# Shaping a nanobody against ribosome-binding factor A

The starting design is a nanobody that sits across a strand and neighbouring loops of its target, ribosome-binding factor A from Spirochaetota, with CDR2 against a helix. All structures and binding outcomes here come from computer prediction, not measurement.

Target: MPELRLKKVETLLQQEISIMINTNKVKDPRVSTLISVFRAEVSKDLNYAKIYVSGMVEEEQIEKSVHALNHAAGFIQAMLRKRLRIKKIPRLSFFQDRSIEEGFIINKKIEGLIS

Starting nanobody: QVQLVETGGGSVQAGDSLTLSCAASERTSNLVMMGWYRQVPGKEREPVAALFNIVGITNYADSVEGRFTISRDNAKNTMYLRMSSLKPEDTAVYYCAAIYRITETRYRAYWGQGTQVTVSS

The two are predicted to dock like this:
């Protein structure tokens, strides 16, 4: 099943890239260790992957991290080749994940910045 | 629907320890990340500690590294923040937050109501 193989690669990229970020393996101070990979989308031919990151930091810090991660994309791809036993590691592009929705507004104190 | 409830805040002296709890109302098999934020009146909310559930890694803001410890008890569906060597600058309202996966491409963030921590010299 090609769909199962693709999802396994996406899950593997999500996990391994998040580990690299959270253990400071990228070694760029613009990359926050308080973000992680939320989703990976891999093309059917495995030639490229879109990596969506987000976390519990301000949007500006996420943007800085995305810029630095794209600068380091070749390094990250090379590190993945060393760590993983799959034949092809796609080219990586990083994006801010913008799919996080706020839950119910129960605590008006926290939402005071919106008004 | 997930509700987060913080407890354990209070007034302490500098150098003391305090443990905050964050209980989630539902079991959280689709939990992505949990963490603690704090806010001093008139200042922006700042992250304190995060637990990345997918990879099992915890990380901290520089200002609390080595003094605070985040942990989770899955059986009780509760996250903790153990704060030691407290300083007056740790005085803030502390909020817990959690991010859950709703679908393959959608996530939702929930926040607690906050608990006050006051550290006197």
């Amino acid at each position: 099943m090609p769909e199962l193989r693709l999802k396994k690669v996406e899950t593997l990229l999500q996990q391994e890239i998040s580990i690299m970020i959270n253990t400071n393996k990228v070694k760029d101070p613009r990359v926050s260790t308080l973000i992680s990979v939320f989703r990976a989308e891999v093309s059917k031919d495995l030639n490229y992957a879109k990596i969506y990151v987000s976390g519990m930091v301000e949007e500006e810090q996420i943007e800085k991290s995305v810029h630095a991660l794209n600068h380091a994309a070749g390094f990250i791809q090379a590190m993945l080749r060393k760590r993983l036993r799959i034949k092809k590691i796609p080219r990586l592009s990083f994006f801010q994940d913008r799919s996080i929705e706020e839950g119910f507004i129960i605590n008006k104190k926290i939402e005071g910045l919106i008004s | 629907q997930v509700q987060l409830v913080e407890t354990g805040g209070g007034s302490v002296q500098a150098g003391d320890s305090l443990t905050l709890s964050c209980a989630a109302s539902e079991r959280t098999s689709n939990l992505v990340m949990m963490g603690w934020y704090r806010q001093v009146p008139g200042k922006e909310r700042e992250p304190v500690a995060a637990l990345f559930n997918i990879v099992g890694i915890t990380n901290y803001a520089d200002s609390v590294e080595g003094r605070f410890t985040i942990s989770r008890d899955n059986a009780k569906n509760t996250m903790y923040l153990r704060m030691s060597s407290l300083k007056p600058e740790d005085t803030a309202v502390y909020y817990c937050a959690a991010i859950y996966r709703i679908t393959e491409t959608r996530y939702r963030a929930y926040w607690g109501q906050g608990t006050q921590v006051t550290v006197s010299s």

Numbering runs sequentially along each chain, without an antibody scheme. The binder's CDR1 and CDR3 converge on target Phe38, CDR2 covers target Ile19 and Asn22, and framework Tyr37 meets target Met56. CDR3 also pairs its backbone with target Ser99, Glu101 and Gly103. Each variant adds swaps to the incumbent, the best design so far, and is judged against it.

## F52Y and Y107L

Problem: What happens to binding when the nanobody carries F52Y and Y107L?

Solution: It probably deteriorates, so the starting design stays. In CDR2, Tyr52 keeps phenylalanine's packing and adds hydrogen bonds to the backbone of target Leu34 and Ile35. In CDR3, Leu107 loses tyrosine's hydrogen bond to the target's Phe38 backbone, but binder Arg101 supplies one. These contacts leave the decline unexplained.

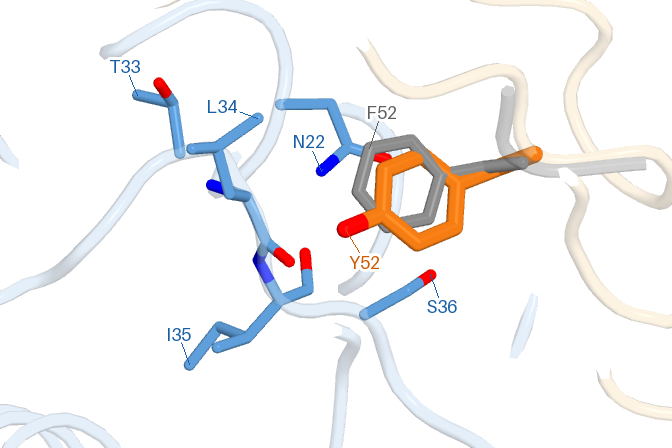
F52Y near target Asn22, Leu34 and Ile35, with the old side chain gray, the new one orange and target residues blue. Dashes in these pictures mark polar contacts in a single prediction; the discussion ignores those that don't recur across predictions.

## Y107L and A109I

Problem: Would the Y107L, A109I variant be a stronger or weaker candidate?

Solution: Stronger, by prediction, and it becomes the incumbent. Leu107 still packs on target Phe38 and Ile100. Nearby, Ile109 keeps alanine's backbone hydrogen bonds while reaching target Ile100 and Glu102. The longer side chain plausibly covers more surface, though its effect is not isolated.

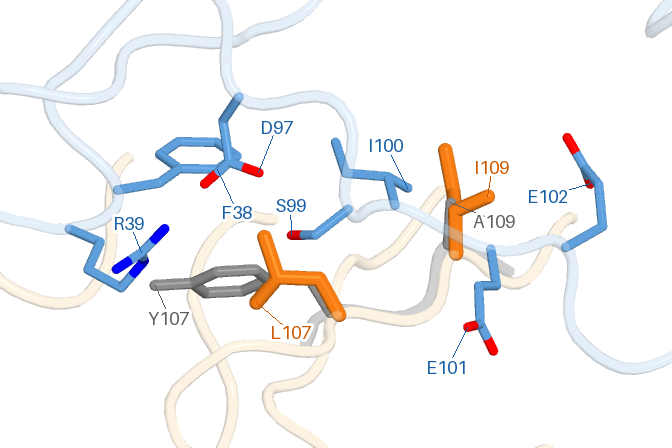
Y107L and A109I beside target Phe38, Ile100 and Glu102.

## F52N and I54F

Problem: Do F52N and I54F improve complementarity at the interface?

Solution: Yes, predicted binding improves, and both CDR2 swaps carry forward. Asn52 trades aromatic packing for hydrogen bonds to target Asn22 and Ser36. Phe54 lies against target Gln14 and Gln15, which isoleucine only grazed. A small amide suits polar neighbours and a ring offers broad contact, so either swap could contribute.

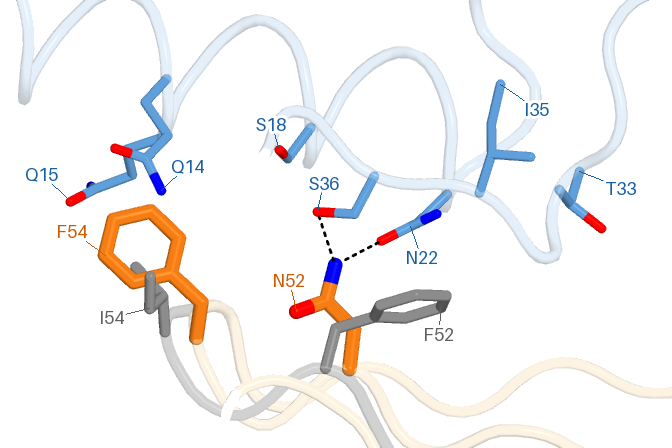
F52N and I54F near target Gln14, Gln15, Asn22 and Ser36.

## G35D and E104P

Problem: How does binding respond to G35D and E104P?

Solution: It probably weakens, so both are dropped. In CDR1, Asp35 presses on target Met56, which glycine hardly reached, and binder Met33 loses that contact. In CDR3, Pro104 gives up glutamate's salt bridge to target Lys7. Placing a charge against methionine and breaking an ion pair could each be costly.

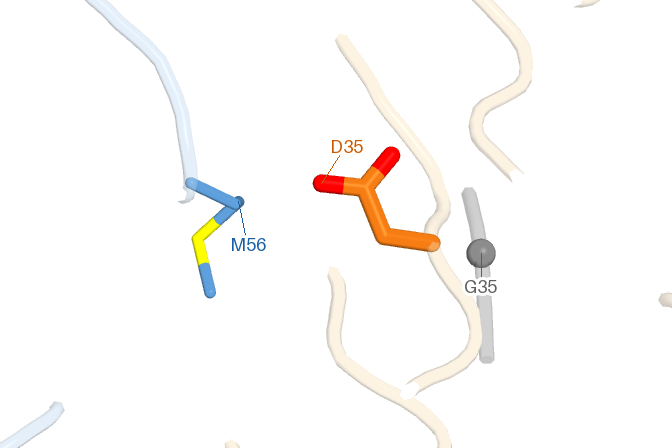
G35D beside target Met56.

## G35D and L107Y

Problem: Is the G35D, L107Y variant a stronger or weaker candidate?

Solution: Weaker, the prediction suggests, and the incumbent stays. Tyr107 regains its hydrogen bond to the target's Phe38 backbone, while binder Arg101 loses its own. Asp35 again takes Met33's place against target Met56. The repetition casts suspicion on aspartate beside this nonpolar residue, without proving it responsible.

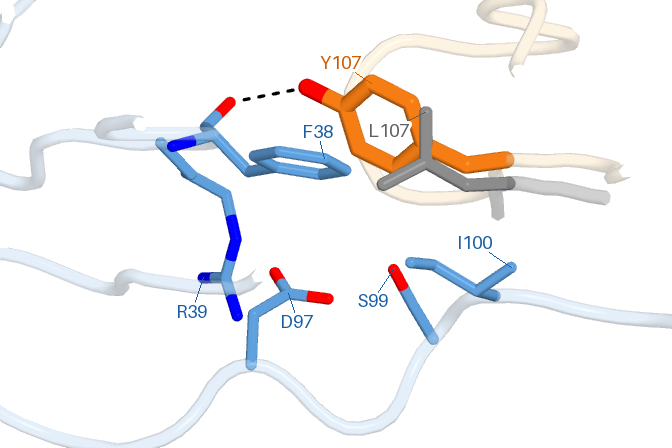
L107Y near target Phe38, Ser99 and Ile100.

## V32L and N52T

Problem: Do V32L and N52T improve the fit?

Solution: No, modelled binding worsens, and neither is kept. In CDR1, Leu32 packs on target Phe38 as valine did, and Thr52 preserves the hydrogen bonds to target Asn22 and Ser36. Binder Phe54 gains packing while Thr105 slips off target Arg39. No clear cause emerges.

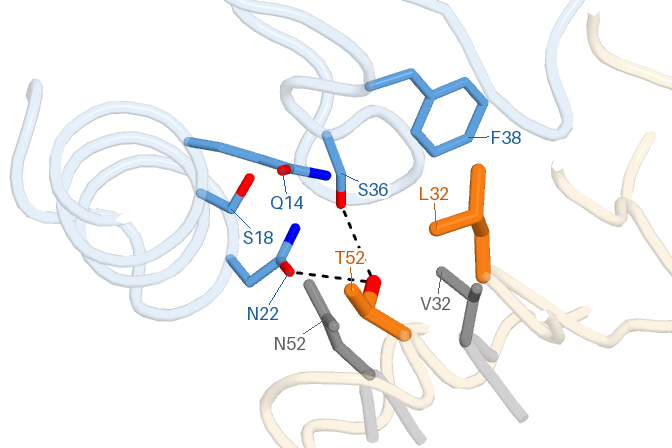
N52T and V32L near target Asn22, Ser36 and Phe38.

## F54L and R108G

Problem: What becomes of binding with F54L and R108G?

Solution: It probably stays level, leaving the incumbent in place. Leu54 gives up the ring's packing on target Gln14 and Gln15 for glancing contacts. CDR3 position 108 hardly meets the target as either arginine or glycine. The ring at 54 therefore seems dispensable here.

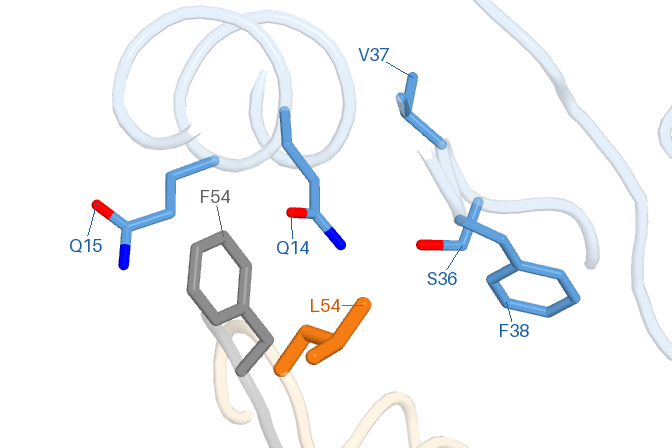
F54L near target Gln14, Gln15 and Phe38.

## F54R and T105K

Problem: Would F54R with T105K make a stronger or weaker candidate?

Solution: Weaker, going by the prediction, so both are discarded. Arg54 finds no stable contact where phenylalanine lay on the target helix. In CDR3, Lys105 packs on target Arg39 as threonine did, but brings positive charge beside it. Lost packing and repulsion are both possible causes.

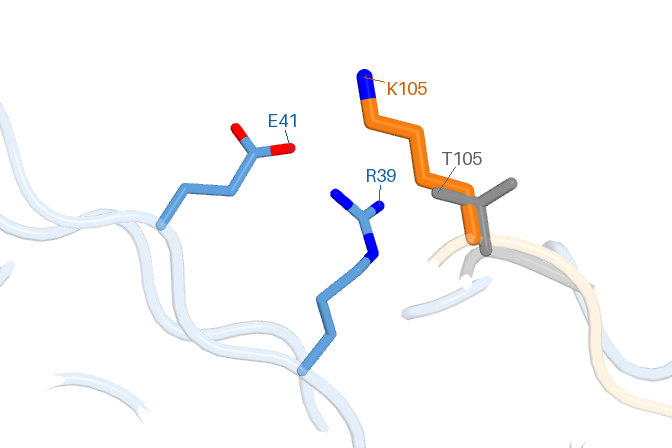
T105K beside target Arg39 and Glu41.

## V32W, T105Y and I109K

Problem: Do V32W, T105Y and I109K improve complementarity?

Solution: Yes, computed binding improves, and this variant becomes the incumbent. Trp32 extends valine's contact with target Phe38 to Ser36 and Ser54. Tyr105 stays on target Arg39 and adds a backbone hydrogen bond to target Ser99. Ile109 had only light contact in the outgoing incumbent, whereas Lys109 packs on target Ile100 and pairs its backbone with target Glu101 and Gly103. Broad rings and lysine's long hydrocarbon stem plausibly cover more surface, but the credit cannot be divided.

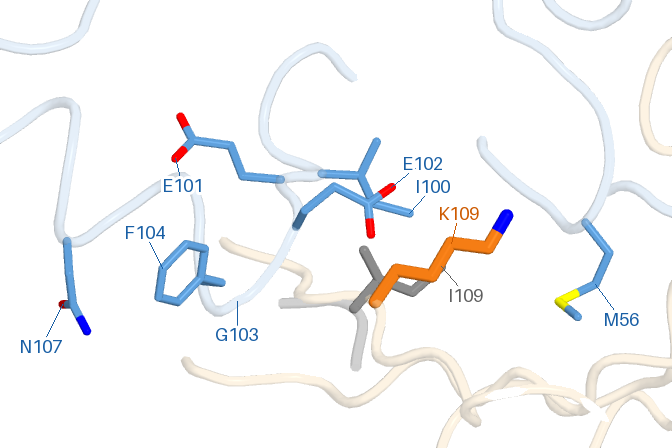
I109K near target Ile100, Glu101 and Gly103.

## M34V, R101K and T103S

Problem: What happens to binding with M34V, R101K and T103S?

Solution: It probably holds steady, and the incumbent remains. Lys101 packs on target Phe38 as arginine did, presumably through a similar stem. Before and after, CDR1 position 34 only brushes target Met56, and CDR3 position 103 only brushes Phe38.

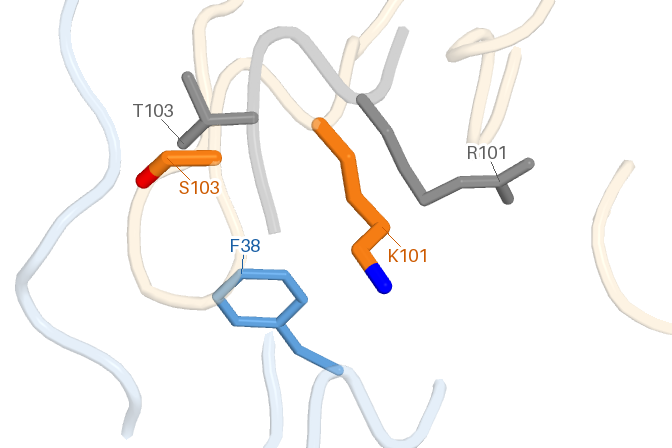
R101K and T103S beside target Phe38.

## M34V, T103S and R108G

Problem: Is the M34V, T103S, R108G variant stronger or weaker?

Solution: Neither; it is predicted to be equivalent and is not adopted. Val34 and Ser103 remain peripheral. In this incumbent Arg108 packs on target Gly103, and glycine loses that contact at no apparent cost.

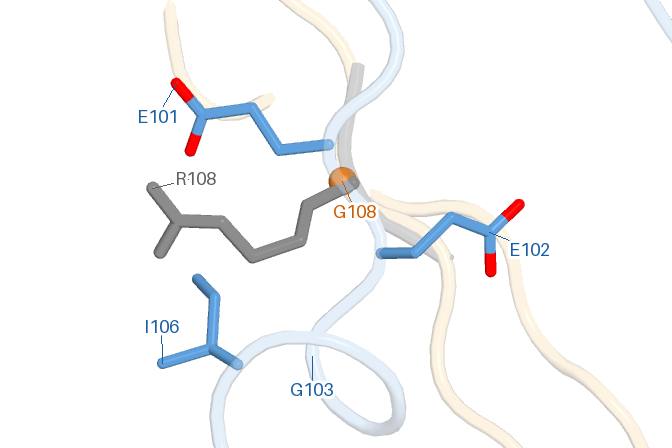
R108G near target Glu101, Glu102 and Gly103.

## N52L, I99P and L107F

Problem: Do N52L, I99P and L107F improve the interface?

Solution: No, predicted binding worsens sharply, and all are dropped. Leu52 touches target Asn22 but cannot make asparagine's hydrogen bonds. In CDR3, Pro99 keeps target Met56 but loses Gly55 and Ile100, while Phe107 retains leucine's packing partners. The nanobody shifts, and its Glu104 loses the salt bridge to target Lys7. Lost polar contacts and proline's constraint on the backbone may both matter.

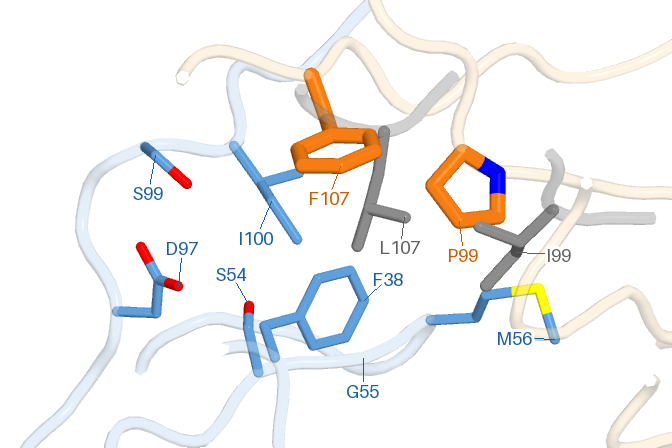
L107F and I99P near target Phe38, Gly55, Met56 and Ile100.

## T103S and R108G

Problem: How does binding fare with T103S and R108G?

Solution: It probably stays the same, so the incumbent stands. Ser103 skims target Phe38 as threonine did, and Gly108 again forgoes packing on target Gly103. The result is level with or without M34V, suggesting that swap matters little.

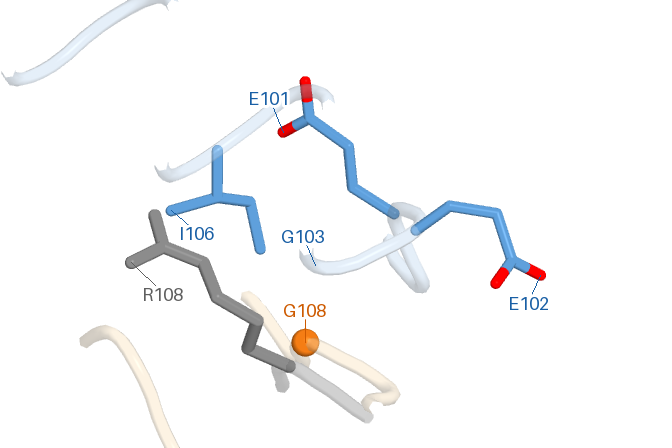
R108G near target Glu101, Gly103 and Ile106.

## N30G and T103S

Problem: Would the N30G, T103S variant be stronger or weaker?

Solution: Neither, by prediction, and nothing carries forward. CDR1 position 30 has no lasting target contact as asparagine or glycine, and Ser103 stays at the edge of target Phe38. Both seem too peripheral to matter.

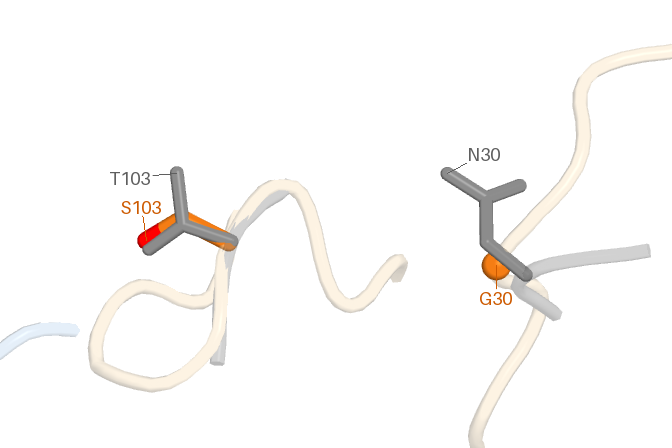
T103S and N30G, with no target residue close enough to draw.

## A50P, I99V and L107F

Problem: Do A50P, I99V and L107F give a better fit?

Solution: No, modelled binding worsens, and the incumbent stays. In CDR2, Pro50 contacts target Leu34 instead of Met56. The shorter Val99 keeps Met56 but loses target Gly55 and Ile100, while Phe107 packs much as leucine did. Binder Met33 also leaves Met56, and Trp32 leaves target Ser36 and Ser54. Thinner packing around Met56 is a plausible cause.

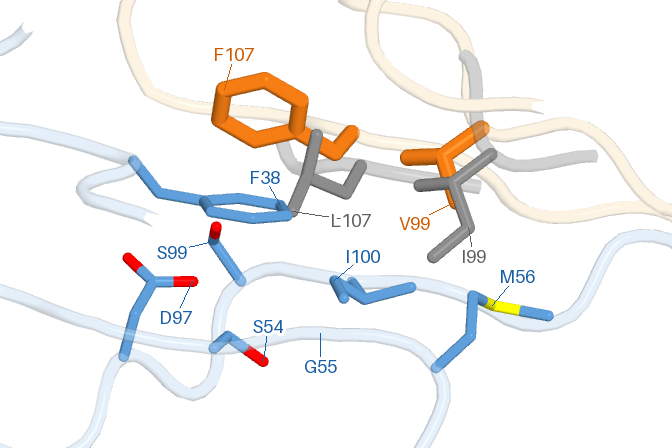
L107F and I99V near target Phe38, Gly55, Met56 and Ile100.

## R101K and T103S

Problem: What do R101K and T103S do to binding?

Solution: It probably stays level, and neither is adopted. Lys101 preserves arginine's packing on target Phe38, which position 103 still only grazes. Either long, basic side chain appears to serve at 101.

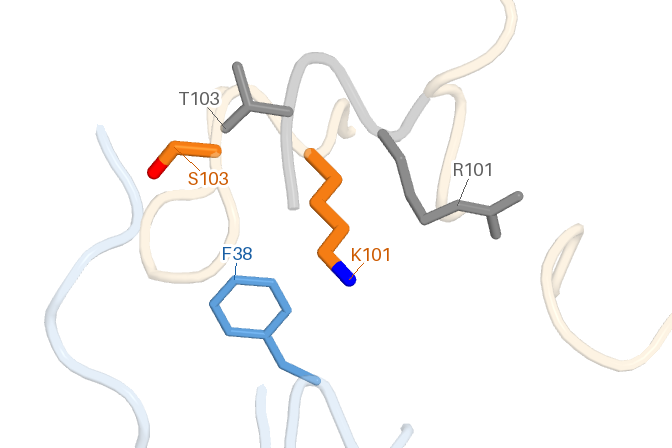
R101K and T103S next to target Phe38.

## V55W and E104F

Problem: Is the V55W, E104F variant a stronger or weaker candidate?

Solution: Much weaker, the prediction indicates, so both are discarded. In CDR2, Trp55 contacts target Gln15 instead of Ile19, and binder Phe54 loses its packing on target Gln14 and Gln15. Binder Phe104 cannot form glutamate's salt bridge to target Lys7. Crowding at the helix and the missing ion pair could both contribute.

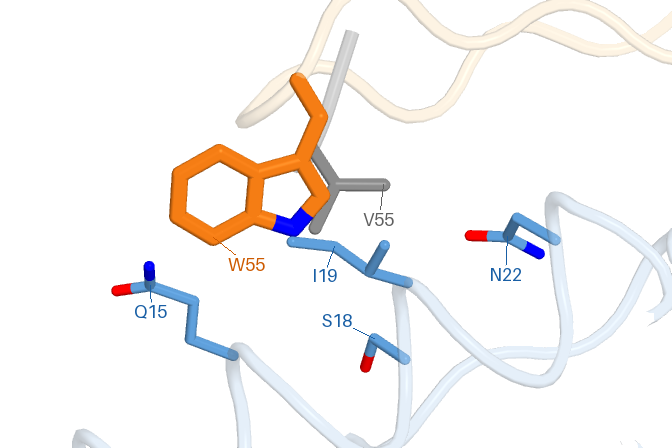
V55W near target Gln15 and Ile19.

## The resulting design

The best design is the incumbent established by V32W, T105Y and I109K. Relative to the start it carries V32W, F52N, I54F, T105Y, Y107L and A109K. Its predicted binding is far better, and its interface is modelled with confidence.

Final nanobody: QVQLVETGGGSVQAGDSLTLSCAASERTSNLWMMGWYRQVPGKEREPVAALNNFVGITNYADSVEGRFTISRDNAKNTMYLRMSSLKPEDTAVYYCAAIYRITEYRLRKYWGQGTQVTVSS

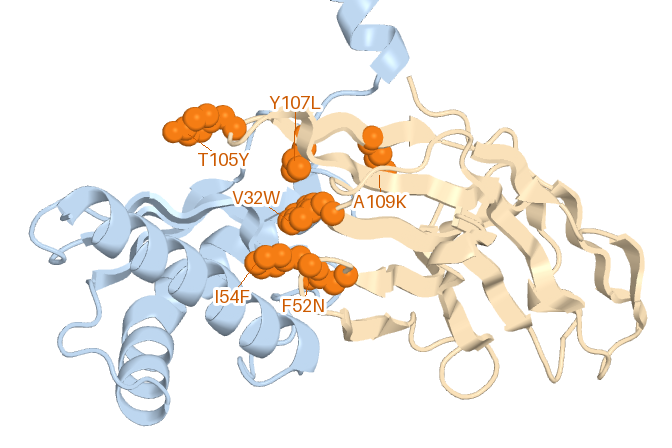
The final complex, with the target pale blue, the binder pale orange and side chains that differ from the start as orange spheres.

## What this target wants

The predictions favor nonpolar cover over target Phe38, Met56 and Ile100. The binder supplies it through Trp32, Met33, Tyr37, Ala50, Ile99, Leu107 and the stems of long side chains at 101 and 109. CDR3 also holds backbone hydrogen bonds to target Ser99, Glu101 and Gly103.

They also favor binder Asn52 bonding to target Asn22 and Ser36, Glu104 opposite target Lys7, and Tyr105 on target Arg39. Along the target helix, phenylalanine or leucine serves at binder position 54, with compact Val55 against target Ile19. Binder positions 30, 34, 103 and 108 appear tolerant of the swaps tried.

The predictions discourage aspartate at binder position 35, added positive charge at 54 and 105, tryptophan at 55, and replacing Asn52, Ile99 or Glu104. Each was tried only alongside other swaps, so these cautions remain inferences.